Client: How does an antibody grip a mostly helical surface where acids, amides and lysines lie among a few greasy side chains? My target is a bacterial 4-oxalocrotonate tautomerase-like domain-containing protein.

Target: MPHISIKHFPKALTQEQKNYLSEMITITIQDVFQCDKSVISIATEAIEQSDWGILVYEPEIEKKQKNLVKKPNY

Starting antibody Fv: VH: QVQLPESGPRLVKPSETLSLTCSVSGESINNNLLAWTWIRQHPGKGLEWIGNIRPLGLAFYSPSLKTRLTISIDTSKNQFYLRLNSATAADTAVYYCARFALTTDDLGRFGWALDVWGQGTTVTVSS VL: DIVMTQSPLSLPVTPGEPASISCRSSQSLLDSNGSNYLDWYLQKPGQSPQLLIYLASNRASGVPDRFSGSGSGTYFTLKISRVEAEDVGVYYCMQNYRDLGTFGQGTKVEIK

Predicted complex (target, then binder):
Amino acid sequence: MPHISIKHFPKALTQEQKNYLSEMITITIQDVFQCDKSVISIATEAIEQSDWGILVYEPEIEKKQKNLVKKPNY
Amino acid sequence: QVQLPESGPRLVKPSETLSLTCSVSGESINNNLLAWTWIRQHPGKGLEWIGNIRPLGLAFYSPSLKTRLTISIDTSKNQFYLRLNSATAADTAVYYCARFALTTDDLGRFGWALDVWGQGTTVTVSS
Amino acid sequence: DIVMTQSPLSLPVTPGEPASISCRSSQSLLDSNGSNYLDWYLQKPGQSPQLLIYLASNRASGVPDRFSGSGSGTYFTLKISRVEAEDVGVYYCMQNYRDLGTFGQGTKVEIK
Repeated sequence: MPHISIKHFPKALTQEQKNYLSEMITITIQDVFQCDKSVISIATEAIEQSDWGILVYEPEIEKKQKNLVKKPNY
Repeated sequence: QVQLPESGPRLVKPSETLSLTCSVSGESINNNLLAWTWIRQHPGKGLEWIGNIRPLGLAFYSPSLKTRLTISIDTSKNQFYLRLNSATAADTAVYYCARFALTTDDLGRFGWALDVWGQGTTVTVSS
Repeated sequence: DIVMTQSPLSLPVTPGEPASISCRSSQSLLDSNGSNYLDWYLQKPGQSPQLLIYLASNRASGVPDRFSGSGSGTYFTLKISRVEAEDVGVYYCMQNYRDLGTFGQGTKVEIK
């Protein structure tokens, strides 16, 4: 039951961009986790830049470094 | 230019394993925008979807065949395979391999379609 | 299992006349993004099948514009605006809504 949560700075996404994001992530997750597409969920959440440090960087990046598959250069 | 020849024994005895190879030429089988499919057609009947496989080994099978069926892939040989255990006369058919490719429409919607097909190989299951 | 039911199973046609084939699915093939995961294939006599229509209404490369697909949800139609002799063969709808595929039983189109 993979759930993918994408937190990002505010950006208006067109339906075409949402379709592309959904399809490419679904394909990758299916192959990696060997699962049906029906059990995959993908959500986006816009986080204001001023809140990024306290809502995302500190709790999910800085404090959970060992859980990161890919690390940022910041 | 992309071709999908099927090969394997044309006669299989009852209770033995039906084994086929699809040899992909003209492109790499190892493409994450593709899946590789087996389809069969019984004499005088319509098409039956058997199953498919992704380059990294994820396979999906028709529920009616799932307990006897294995599909596998070897990207180094550019081939994928069908193995159907405990063959019976009901497995007599023409077997096709086909490429299942990611497609898009004018609105940026995605789908998949069987856009390239092999020529088919006839397998007879008989004593 | 999603069951695909075609009608008619046999369709004798006169060249130059229109033809229509329907396909009904036991479950909706409509995704939340508005996509209908329904394809059409043609198997001409003695040949392997070929793709005609994908995502319910999109013609594959090289398919003449006399072929059109329509429909949504559980009911789909393939139309040939003016049948030509080369259009004879067996037409199949196929669903690929999730990870499993199923074909309809086929519609044999032949010149009467």

Consultant: It has to cover the greasy parts while finding partners for the polar groups it shields from water. Every structure and outcome here is a model's prediction, untested by experiment. Numbering runs sequentially along each chain.

At the start, heavy Leu33, Phe110 and Trp112 cover the target's Tyr20, Met24 and Ile27 between them. Heavy CDR-H2 lies over target Gln30 to Asp36, and light CDR-L3 reaches target Lys37. Each variant is compared with the parent, the best design so far.

Client: What does heavy R54M do?

Consultant: It is predicted to destabilize the complex severely. Heavy Arg54, in CDR-H2, forms a salt bridge with target Asp31, which uncharged methionine cannot do. The variant has no reliable modelled placement, so its new contacts are unknown.

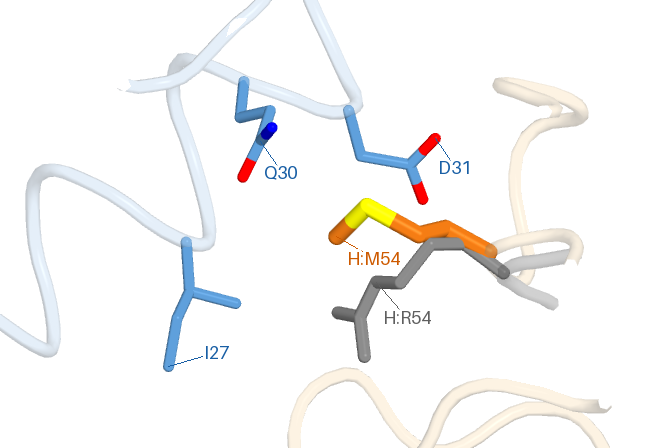
Heavy R54M near target Ile27, Gln30 and Asp31, with the old side chain gray, the new one orange and target residues blue. The close-ups each come from a single predicted structure, whose polar contacts are dashed; a bond that most other predictions lack is treated as absent in the text.

Client: And heavy R54S with heavy L102F?

Consultant: That pair ranks far lower. Serine gives up the arginine's charge and reach, while phenylalanine adds bulk where CDR-H3's Leu102 rests against target Glu23. Again the position of the antibody is uncertain, and the two effects cannot be separated.

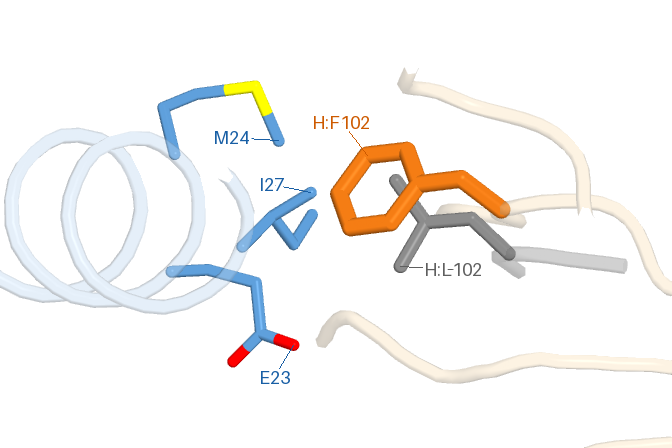
Heavy L102F beside target Glu23, Met24 and Ile27.

Client: What about heavy P55R with light L100V?

Consultant: Together they are predicted to improve binding, and this variant becomes the parent. Neither position, in CDR-H2 and CDR-L3 respectively, touches the target consistently before or after. However, heavy Arg54 gains a hydrogen bond to target Gln30, and the backbones of light Asn96 and Tyr97 bond to target Lys37. Some packing is lost, including heavy Leu56 on target Asp31. The loops may settle differently, but neither mutation can be credited alone.

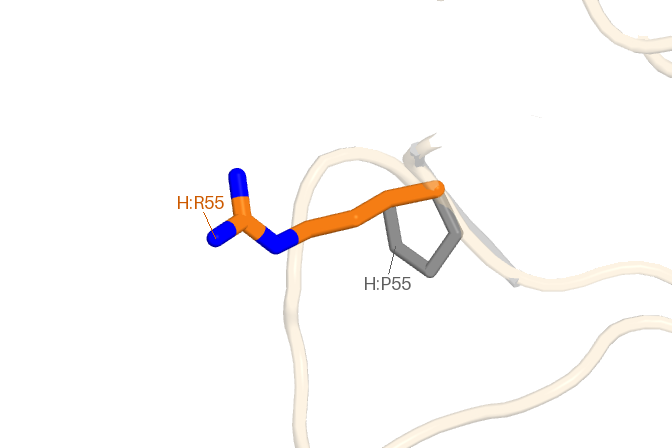
Heavy P55R, with no target residue close enough to draw.

Client: How do heavy N32R and light N33H fare together?

Consultant: They rank higher, and both are carried forward. Each asparagine only grazes the target. In CDR-H1, the longer Arg32 reaches target Thr28 with a hydrogen bond. In CDR-L1, His33 lies against target Asn19 and Ser22 and hydrogen-bonds to them. Either could account for the gain.

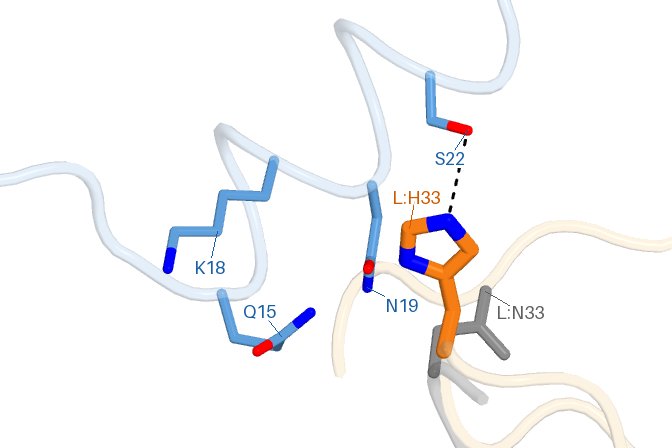
Light N33H with target Gln15, Lys18, Asn19 and Ser22.

Client: What happens with light Y97Q?

Consultant: It is predicted to impair binding. Tyr97 bonds to target Lys37 through its backbone, whereas glutamine hardly meets that lysine. Since the bond does not use the side chain, I infer that the ring helps position the loop.

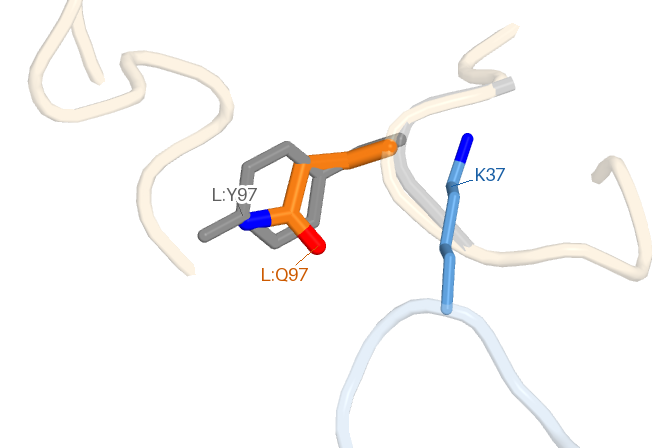
Light Y97Q next to target Lys37.

Client: And heavy L102N?

Consultant: This is predicted to stabilize the complex, giving a new parent. Leucine merely leans on target Glu23, while the similarly sized asparagine donates a hydrogen bond to it. Giving that carboxylate a polar partner apparently outweighs heavy Arg54's lost packing on target Ile27.

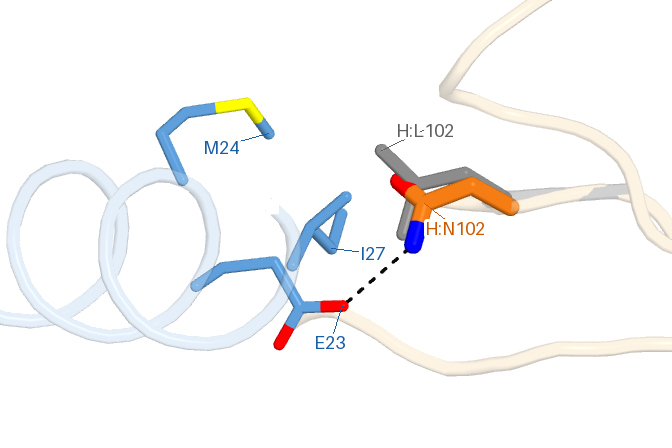
Heavy L102N among target Glu23, Met24 and Ile27.

Client: Suppose heavy R54P is combined with light Y97K?

Consultant: The variant ranks much worse. Proline cannot supply Arg54's hydrogen bond to target Gln30, and Lys97 loses the backbone bond to target Lys37 while bringing a like charge near it. Neighboring CDR-H2 contacts also rearrange. Both mutations are plausible causes.

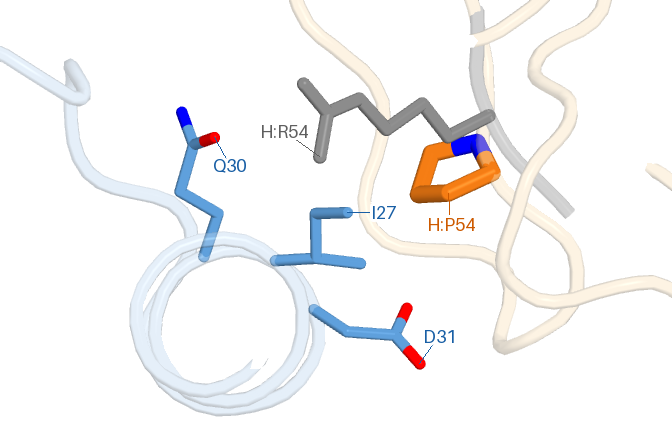
Heavy R54P near target Ile27, Gln30 and Asp31.

Client: What of heavy N102L with light R98Q?

Consultant: The combination is predicted to be harmful. Leucine turns the hydrogen bond to target Glu23 back into simple packing, and light His33 loses its bond to target Asn19. Light position 98 only brushes target Lys37 with either side chain. I suspect the leucine, given the earlier result at 102.

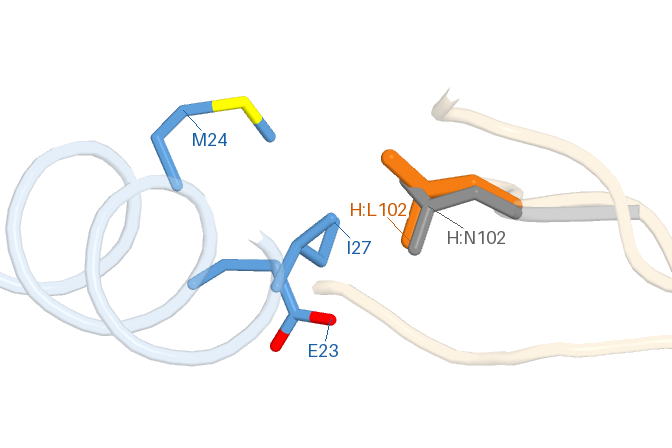
Heavy N102L facing target Glu23, Met24 and Ile27.

Client: How about heavy G57E with heavy G108A?

Consultant: They are predicted to impair binding sharply. Position 57, in CDR-H2, stays at the fringe of target Gln34. In CDR-H3, Gly108's backbone bond to target Asn19 gives way to alanine packing on target Glu16. Heavy Arg32 loses a bond to the target's Met24 backbone, and heavy Arg54 and Asn102 lose theirs to Gln30 and Glu23. That suggests the whole antibody shifts, though either mutation could contribute.

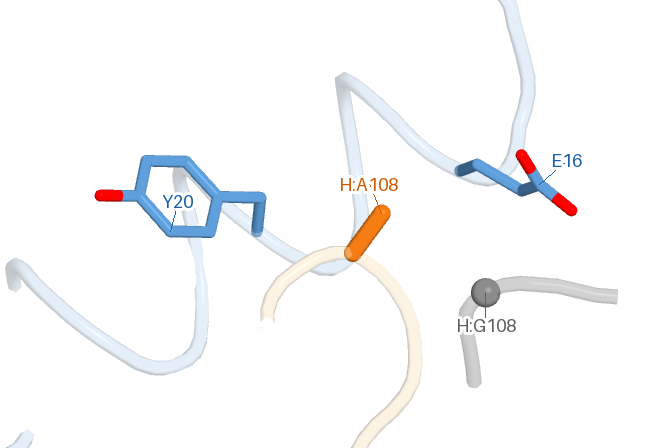
Heavy G108A with target Glu16 and Tyr20, the old binder laid onto the new pose.

Client: And heavy G108V alone?

Consultant: It ranks far lower. Valine likewise meets target Glu16 in place of Asn19, and the same distant hydrogen bonds disappear. New contacts, such as heavy Leu107 on target Tyr20, do not compensate. Glycine probably permits a close approach or backbone shape that a side chain obstructs.

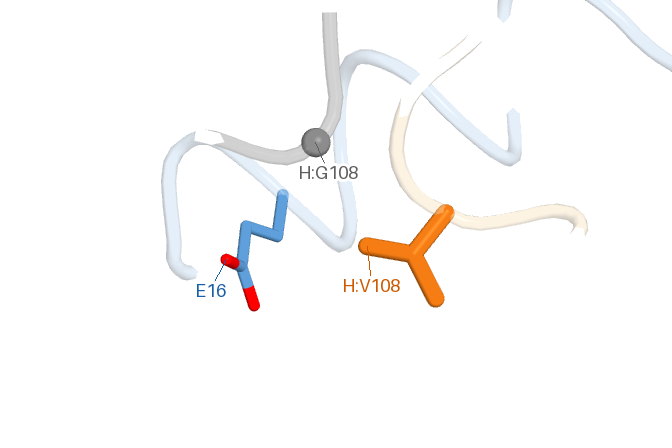
Heavy G108V by target Glu16, the old binder laid onto the new pose.

Client: What does light N96D do?

Consultant: It is predicted to be harmless, with no gain, so the parent stays. Asn96's backbone bond to target Lys37 fades to a glancing contact, and the new negative charge forms no salt bridge. That bond appears dispensable.

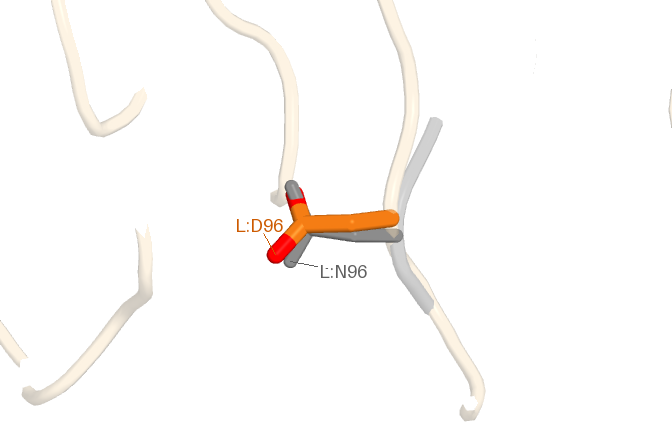
Light N96D, with no target residue near enough to show.

Client: What about heavy L58A together with heavy G108V?

Consultant: A large destabilization of the complex is predicted. Leu58, in CDR-H2, covers target Gln30 and Gln34, while the smaller alanine sits against Asp31 and Gln34. Val108 again trades the bond to target Asn19 for packing on Glu16. Since G108V alone already ranks far lower, this says little about position 58.

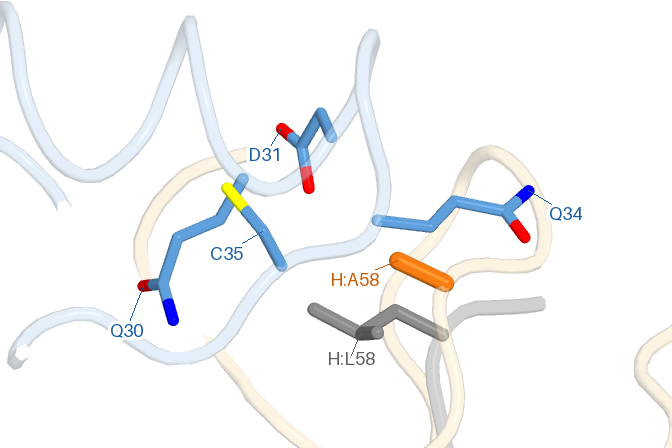
Heavy L58A with target Gln30, Asp31, Gln34 and Cys35.

Client: And heavy N102P?

Consultant: It ranks far worse. Proline has no hydrogen bond donor for target Glu23 and keeps no steady contact. Heavy Arg32, Arg54 and Gly108 also lose hydrogen bonds, and light Asp31 ends up near the like-charged target Glu23. The rigid ring may distort CDR-H3.

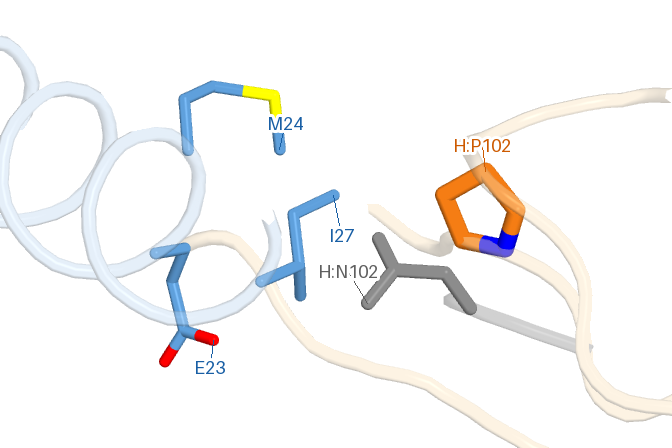
Heavy N102P near target Glu23, Met24 and Ile27.

Client: How does light Y97D fare?

Consultant: It is predicted to be very harmful. Aspartate might seem a match for target Lys37, but it scarcely reaches it, and the backbone bonds from both light 96 and 97 vanish. Loop shape seems to matter more here than opposite charge.

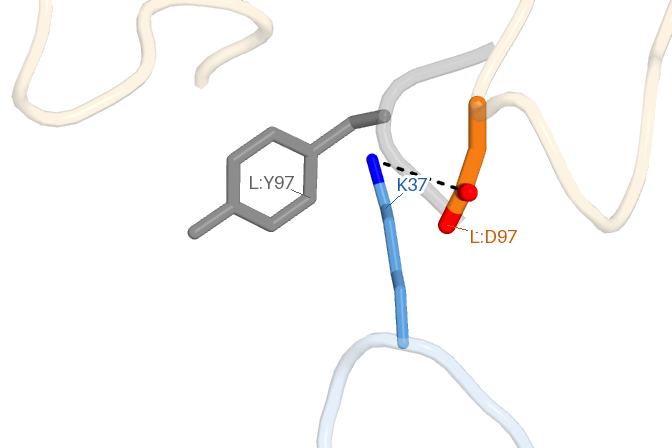
Light Y97D beside target Lys37.

Client: What if light H33N restores the original residue?

Consultant: The ranking is essentially unchanged, and the parent keeps histidine. Asparagine gives up the bonds and packing with target Asn19 and Ser22, only skimming Gln15 and Asn19. Those contacts seem to add little, which points to heavy N32R as the likelier source of the earlier paired gain.

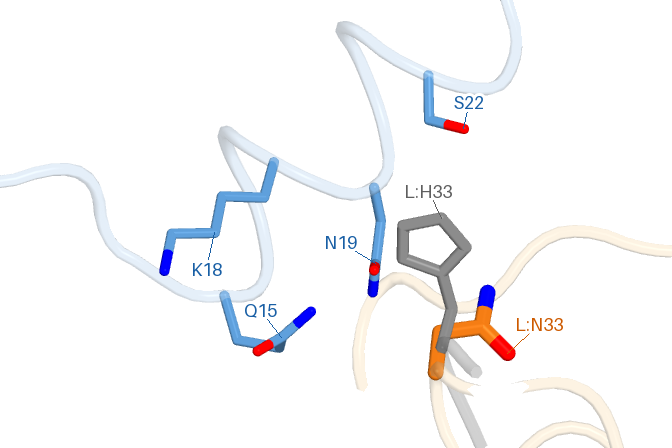
Light H33N near target Gln15, Lys18, Asn19 and Ser22.

Client: And heavy G108R?

Consultant: It is predicted to impair binding greatly. Arginine forms a salt bridge with target Glu16, but the backbone bond to Asn19 goes, as does heavy Arg32's bond to target Met24. Even a well-matched charge apparently cannot replace glycine's fit.

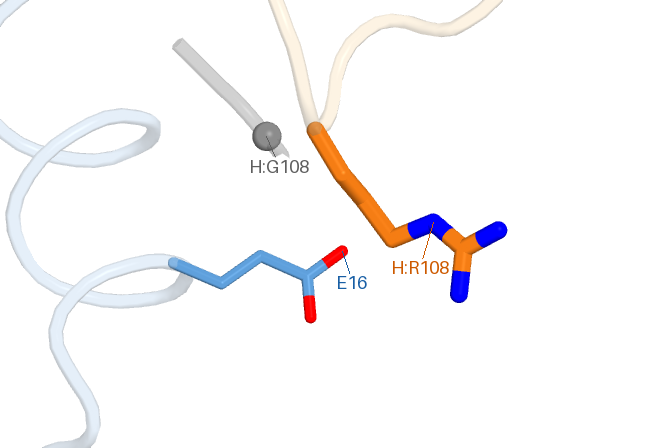
Heavy G108R with target Glu16, the old binder laid onto the new pose.

Client: What about heavy N102L with heavy L107S?

Consultant: The pair ranks lower. Position 107, in CDR-H3, remains peripheral to target Asn19, while Leu102 again packs on target Glu23 without a hydrogen bond. That fits a preference for asparagine, though serine's share is unknown.

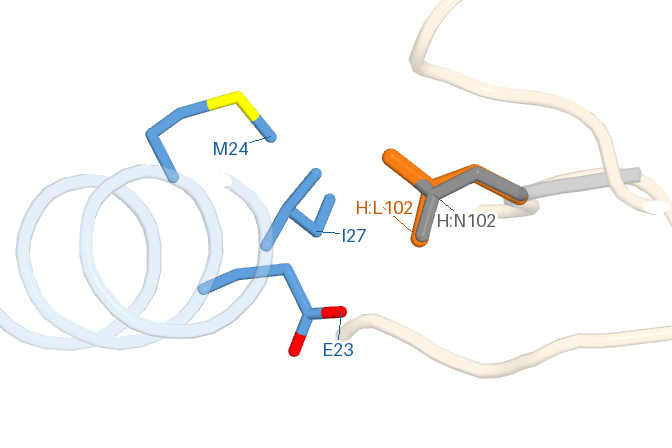
Heavy N102L alongside target Glu23, Met24 and Ile27.

Client: And light Y97H?

Consultant: It ranks about level with the parent, which is retained. Histidine keeps the backbone bond to target Lys37, although light Asn96 loses its own. Tyrosine and histidine preserve this bond where glutamine, lysine and aspartate do not, suggesting that an aromatic ring supports the loop.

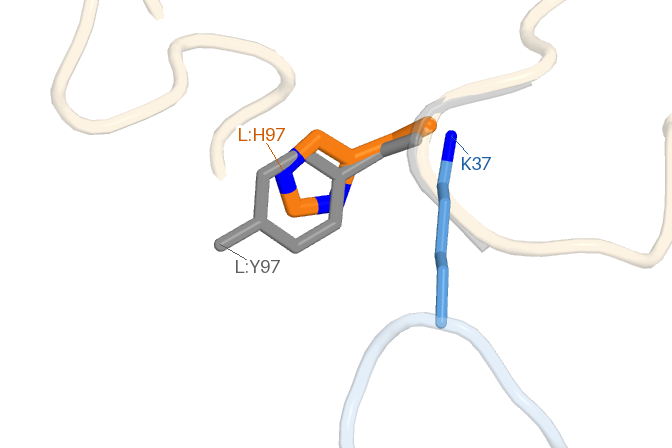
Light Y97H next to target Lys37.

Client: Which design is best overall?

Consultant: The one carrying heavy N32R, P55R and L102N with light N33H and L100V. It ranks far higher than the start, and its predicted interface is moderately confident.

Final sequence: VH: QVQLPESGPRLVKPSETLSLTCSVSGESINNRLLAWTWIRQHPGKGLEWIGNIRRLGLAFYSPSLKTRLTISIDTSKNQFYLRLNSATAADTAVYYCARFANTTDDLGRFGWALDVWGQGTTVTVSS VL: DIVMTQSPLSLPVTPGEPASISCRSSQSLLDSHGSNYLDWYLQKPGQSPQLLIYLASNRASGVPDRFSGSGSGTYFTLKISRVEAEDVGVYYCMQNYRDVGTFGQGTKVEIK

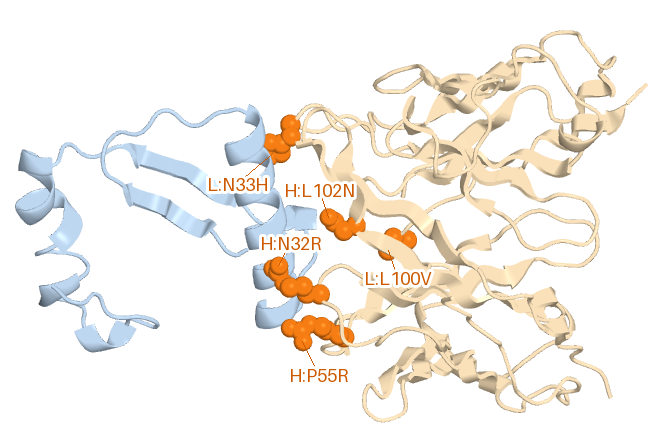
The whole final complex, with the target pale blue, the binder pale orange and side chains that differ from the start as orange spheres.

Client: So what does this target want from a binder?

Consultant: The predictions favor hydrogen bond donors around a nonpolar center. On the heavy chain, that means long arginines at 32, for target Thr28 and the Met24 backbone, and at 54, for the Gln30 and Asp31 patch. It also means a compact amide at 102 for target Glu23, and glycine at 108 for the backbone bond to Asn19. Heavy Leu33, Phe110 and Trp112 supply the central packing, though no variant probes them.

On the light chain, an aromatic residue is favored at 97, beside target Lys37, while 33 and 96 tolerate the substitutions tried. The predictions argue against replacing heavy Arg54, putting leucine or proline at heavy 102, giving heavy 108 a side chain, and adding a charge simply because an opposite one lies nearby.